Nanobody mutations against the HTH CENPB-type domain of human Tigger transposable element-derived protein 7

Target sequence: KRKRTTGAKYGDVDDAVYMWYQQKRSAGVPVRGVELQAAAERFARCFGRTDFKASTGWLFRFRNRHAIGNRK

Starting nanobody, numbered sequentially rather than by an antibody scheme: QVQLQESGGGLVQPGGSLRLSCAASGFEEDNNISYWVRQAPEKGLEWVSTIFRNGSRIYYKDSVKGRFTVSRDNAKNTLYLQMNSLKPEDAAQYYCARIKYETETGDFTPYRGQGTQVTVSS

This is the structural model for those sequences.
Amino acid sequence: KRKRTTGAKYGDVDDAVYMWYQQKRSAGVPVRGVELQAAAERFARCFGRTDFKASTGWLFRFRNRHAIGNRK
Amino acid sequence: QVQLQESGGGLVQPGGSLRLSCAASGFEEDNNISYWVRQAPEKGLEWVSTIFRNGSRIYYKDSVKGRFTVSRDNAKNTLYLQMNSLKPEDAAQYYCARIKYETETGDFTPYRGQGTQVTVSS
């Protein structure tokens, strides 16, 4: 069975950022969109995913996937 | 004190198999991310595979999918990479790595071993 689906190419980065986000929220630390993007780029560098970019499009998709509202 | 030690590298023929191991010490039973990266001479680090703590989510680079299998033995605190159908382009120094999430600060810290060499030649 095929495993690749639309939007799954950087699933490891996506999941790592979400775990990081959850840790920040449980520690009572608010997280802005730019901080989500920065974390994603840092995880991507750790993983060696040199072709990853945390664009605003990525941020929009990330929030939708994880049901995260915009920071206020 | 955190340490990661890779082993199991060596010389194999094209089509052969190797199983890499990564023994970890100093890690607690946290939600950690484990991953393999590799580096061929004069190239940057290249992602190979990522596994989340329980094996619930596993990701592979497209070129190794179906040939490589990553797994964890939490009781032995050991990460494995089973490499089958090896090709010359898989030859590289392979590093295991972990990301530890810091519960107090909400930060994360990457750790990486010294690597083990995989050579594929006839």

All structures here are predicted, and every outcome is computed from them rather than measured.

1. What does Y101F/P110V, in the nanobody's CDR3, do to the starting design? The pair is predicted to be tolerated but brings no gain, so the starting design remains the current lead. Phe101 lacks the hydroxyl that hydrogen-bonded to the backbone of target Ala16, yet its ring still lies against Met19, Trp20, Gln23 and Phe43. Val110 only grazes target Cys46, where proline sat snugly.

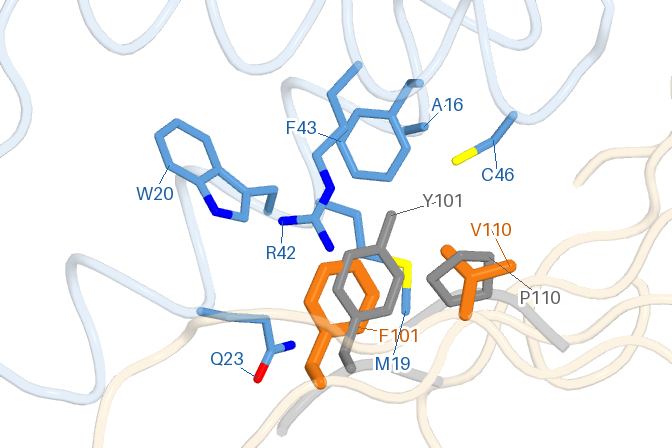
Y101F/P110V near target Ala16, Trp20, Phe43 and Cys46, with old side chains gray, new ones orange and target residues blue. Throughout, dashed lines are the polar contacts of just the one model drawn; some don't hold up in repeat predictions, and the text doesn't count them.

2. How does D107G/P110V, also in CDR3, compare? It is inferior by the score. Asp107 had only glancing target contacts, as does Gly107, and this time Val110 stays against target Cys46. Elsewhere, despite some new contacts, binder Trp47 loses its hydrogen bond to target Asp12. Glycine may loosen the loop, but the local contacts do not explain the result.

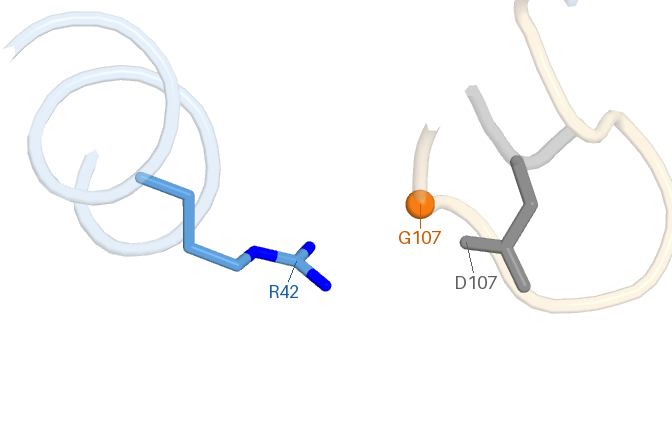
D107G near target Arg42, with the old binder laid onto the new pose.

3. What follows from Y59N/D107I? These mutations are expected to reduce affinity. In CDR2, Tyr59 covered target Gly11, Asp12 and Asp15. The smaller Asn59 keeps a hydrogen bond to Asp15 but packs only against Asp12, while Ile107 finds no lasting partner. Losing the ring's broad contact with the helix is a plausible cause, though neither mutation is tested alone.

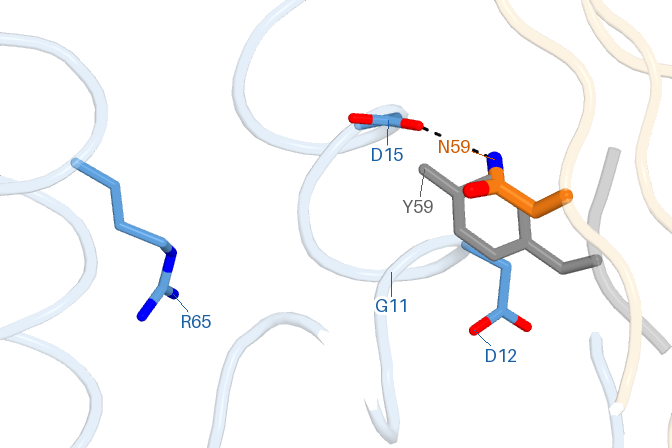
Y59N beside target Gly11, Asp12 and Asp15.

4. How does Y35I/G106W fare? This candidate is predicted to be damaging. In CDR1, Ile35 still touches target Cys46 and Phe47 but cannot make tyrosine's hydrogen bond to the Cys46 backbone. In CDR3, Trp106 keeps glycine's backbone bond to target Trp20 and adds contact with Gln23, Lys24, Ala27 and Val29. Binder Trp47 and Tyr101 also lose hydrogen bonds, so the added surface may not repay the polar contacts given up.

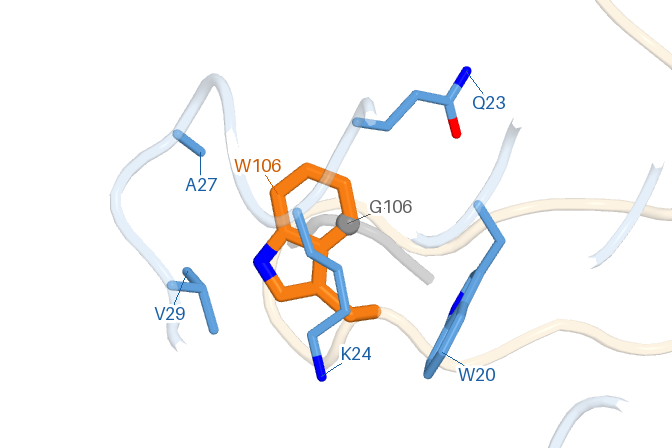
G106W among target Trp20, Gln23, Lys24, Ala27 and Val29.

5. What happens when CDR2 takes T50Y/Y59A? The result is far inferior by the score. Thr50 hydrogen-bonded to target Asp12, whereas the much larger Tyr50 bonds to Asp15 and the Gly11 backbone. Ala59 hardly reaches target Asp15 and gives up the packing of Tyr59. The whole nanobody shifts, which suggests that a ring at position 50 cannot simply stand in for the one at 59.

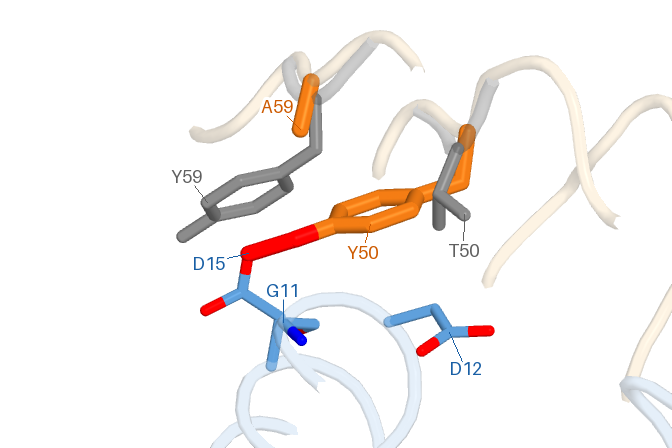
T50Y/Y59A near target Gly11, Asp12 and Asp15, with the old binder superimposed on the new pose.

6. What is the effect of D107V/F108M in CDR3? Affinity is expected to fall. Met108 retains the backbone hydrogen bond to target Arg42 and the contacts with Trp20 and Phe43, but loses phenylalanine's packing against Arg42. Val107 makes no steady contact, and binder Phe52 and Tyr101 both come away from target Met19. Thinner packing may be responsible, as may the loss of the charge at 107.

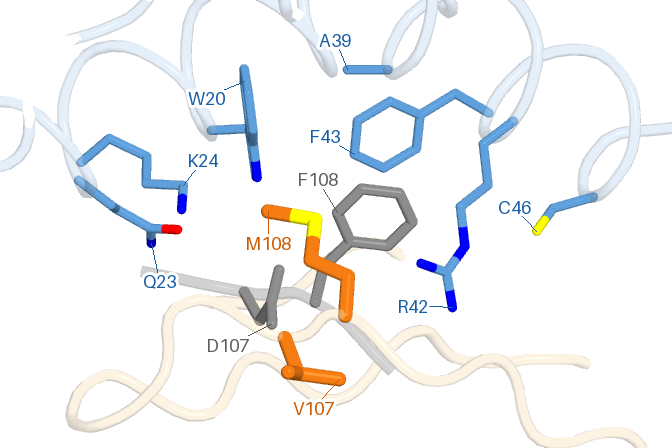
D107V/F108M near target Trp20, Lys24, Arg42 and Phe43.

7. Where does Y101F/T103Q stand? It is expected to enhance affinity and becomes the current lead. Phe101 again keeps the ring's contacts with target Met19, Trp20, Gln23 and Phe43 without the bond to Ala16. Nearby in CDR3, Thr103 brushed target Gln23 and Ala27, and Gln103 brushes only Ala27. Since Y101F gave no gain alongside P110V, its partner mutation seems to matter, but the contacts do not show why this pair improves.

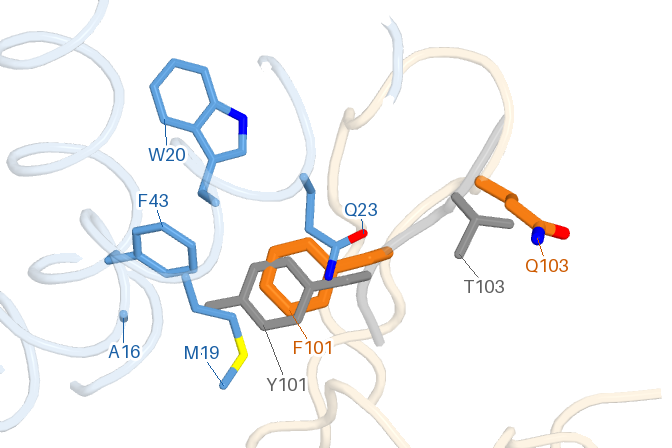
Y101F/T103Q with target Ala16, Met19, Trp20, Gln23 and Phe43.

8. What does N54D/S56R do in CDR2? It is slightly superior by the score, and both mutations join the current lead. Neither position holds a steady contact with the target before or after, and binder Arg57 loses its salt bridge to target Asp15. The small gain has no direct explanation at the interface, though an effect on loop shape is possible.

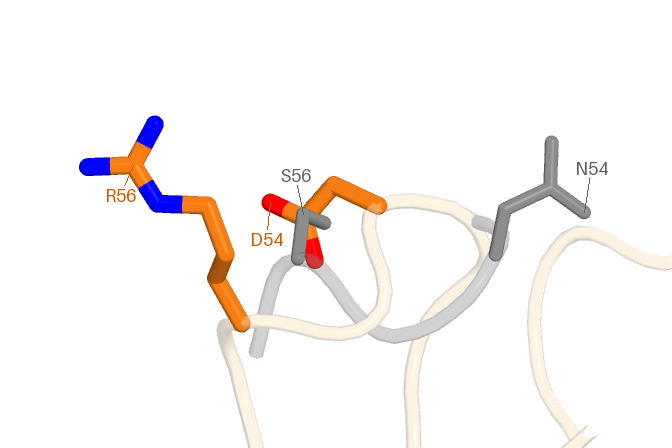
N54D/S56R, with no target residue close enough to draw.

9. How does the current lead respond to N32G/F101L? The change is predicted to be damaging. Leu101 still meets target Met19 and Trp20 but no longer spans Gln23 and Phe43 as phenylalanine did. In CDR1, Gly32 surrenders most of asparagine's contact with target Met19. Both mutations remove packing, so either could contribute, and a branched side chain may fill the site at 101 less well than a flat ring.

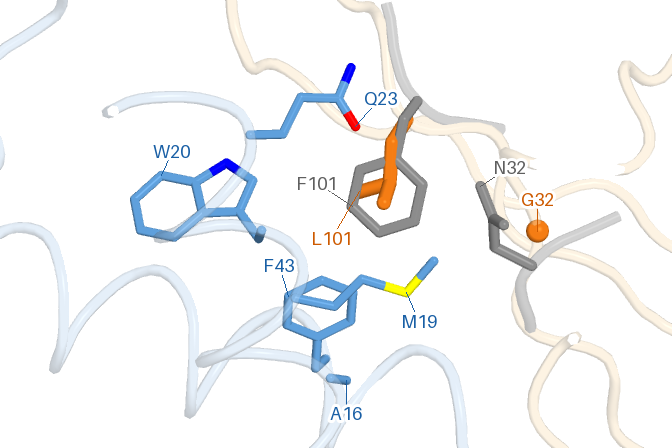
N32G/F101L near target Met19, Trp20, Gln23 and Phe43.

10. What comes of F52I/F108E? The pair is predicted to be slightly advantageous and is carried forward as the current lead. Like phenylalanine, Glu108 rests against target Trp20 and Phe43, but its carboxylate also accepts a hydrogen bond from Trp20 and forms a salt bridge with Arg42. In CDR2, Phe52 covered target Asp12, Asp15, Ala16 and Met19, while Ile52 keeps only Asp15. Binder Arg53 now touches target Met19 and hydrogen-bonds to Gln22. The new polar pairings may just outweigh the lost contacts, though the credit cannot be divided between the mutations.

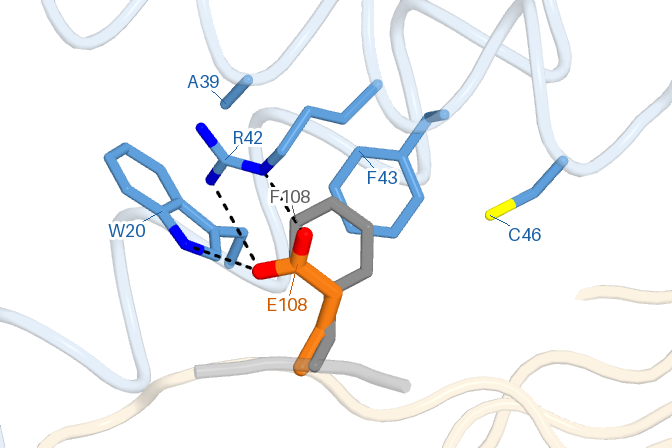
F108E beside target Trp20, Arg42 and Phe43.

11. What about N31M/E108Y? This candidate is expected to reduce affinity. Tyr108 lies against target Trp20, Arg42 and Phe43 and hydrogen-bonds to Arg42, but the salt bridge and the bond to Trp20 are gone. In CDR1, Met31 settles against target Met19, which asparagine only skimmed. The decline despite this packing fits a preference for negative charge at 108, although binder Trp47 also loses its bond to target Asp12.

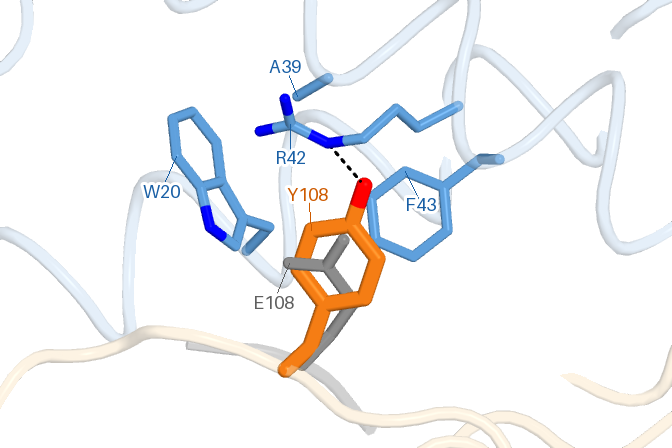
E108Y beside target Trp20, Ala39, Arg42 and Phe43.

12. How does I52F/T105D compare with the current lead? By the score, it is inferior. The restored Phe52 regains target Asp12 and Ala16, but the hydrogen bonds from binder Thr50 to target Asp12 and from binder Arg53 to target Gln22 disappear. In CDR3, Asp105 makes the same backbone bond to target Lys24 as threonine, with no new salt bridge. The bulkier ring may disturb its neighbours, or the added charge may carry a cost.

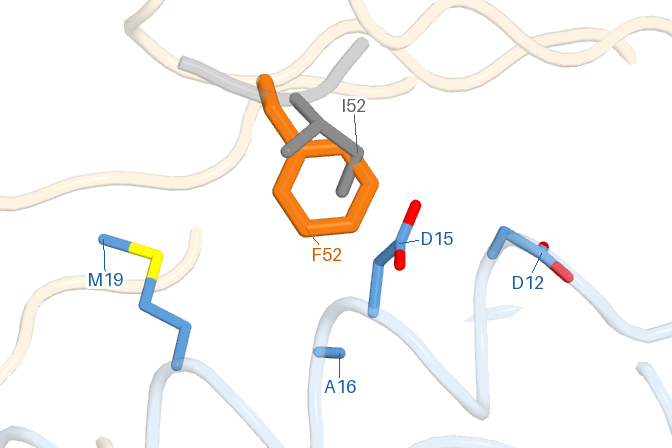
I52F against target Asp12, Asp15, Ala16 and Met19.

13. What results from T105D/G106L? These mutations are predicted to be damaging. Asp105 keeps the backbone bond to target Lys24. Where Gly106 made only light contact, Leu106 reaches target Lys24 and Val29 and bonds through its backbone to Trp20. However, binder Asp107 switches its salt bridge from target Lys24 to Arg42, and binder Glu108 loses its bond to target Trp20. This rearrangement may cost more than the new contacts supply.

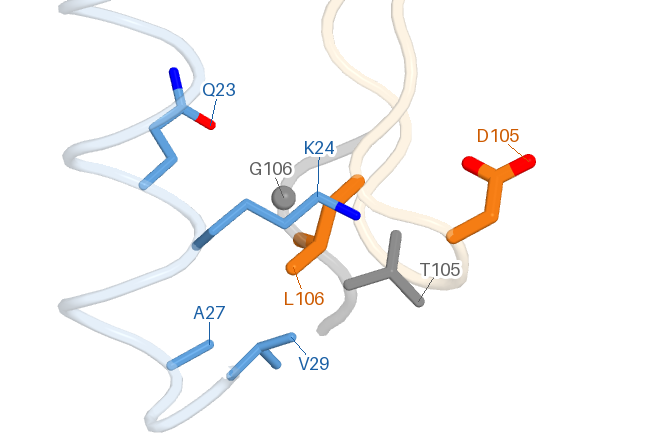
T105D/G106L near target Gln23, Lys24, Ala27 and Val29.

14. What does R57H/F101I change? It is expected to reduce affinity, so the current lead stands. In that lead, CDR2 Arg57 again has its salt bridge to target Asp15, which His57 replaces with a hydrogen bond and packing. Ile101 retains target Met19, Trp20 and Gln23 but misses Phe43, as leucine did. Binder Trp47 and Thr50 also lose their bonds to target Asp12, so losses in both regions may contribute.

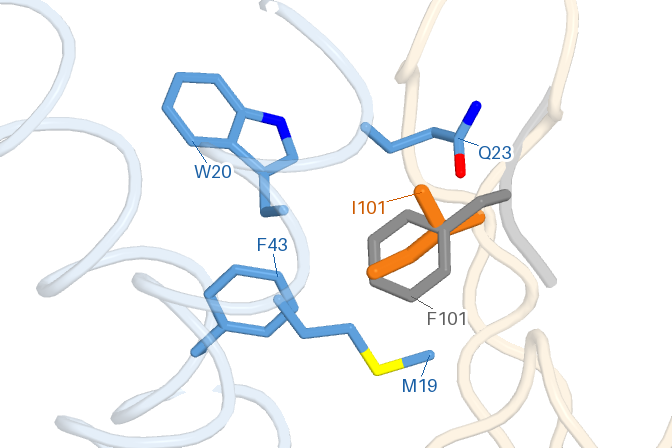
F101I with target Met19, Trp20, Gln23 and Phe43.

The best design overall is candidate 10, which carries F52I/N54D/S56R/Y101F/T103Q/F108E. It is far superior to the starting design by the score, and its interface is predicted with confidence.

Final sequence: QVQLQESGGGLVQPGGSLRLSCAASGFEEDNNISYWVRQAPEKGLEWVSTIIRDGRRIYYKDSVKGRFTVSRDNAKNTLYLQMNSLKPEDAAQYYCARIKFEQETGDETPYRGQGTQVTVSS

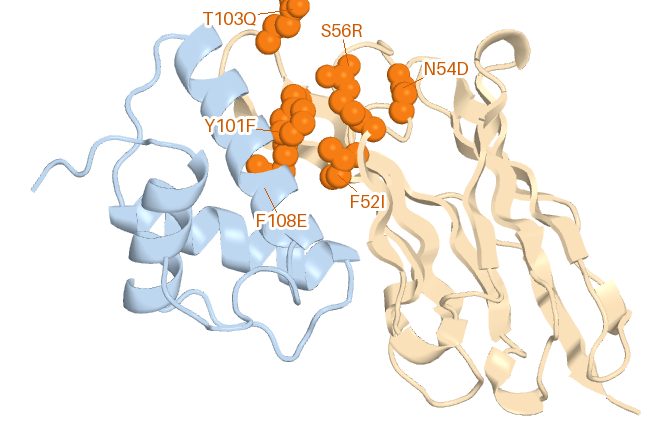
The final complex, with the target pale blue, the binder pale orange and side chains that differ from the start as orange spheres.

Against this target, the predictions favor a hydrophobic centre flanked by matched polar groups. At the centre, they prefer an aromatic ring at binder position 101, spanning target Met19, Trp20, Gln23 and Phe43. Binder Ile33, Tyr35, Ile99 and Pro110 extend the packing over target Phe43, Cys46 and Phe47.

On one flank, target Asp12 and Asp15 suit hydrogen-bond donors and positive charge, supplied by binder Trp47, a small Thr50, an aromatic Tyr59 and Arg57. Beside them, binder Ile52 is favored in combination with Glu108, and Arg53 reaches target Gln22. On the other flank, target Lys24 and Arg42 suit the binder's acidic Asp107 and Glu108.

The predictions disfavor candidates with branched aliphatic residues at 101, small residues at 59, bulk at 50 or 106, aspartate at 105, or no acid at 107. Each of these comes from paired mutations, so they are tendencies rather than isolated effects. Added packing repeatedly fails to help when existing hydrogen bonds or salt bridges are lost along the way.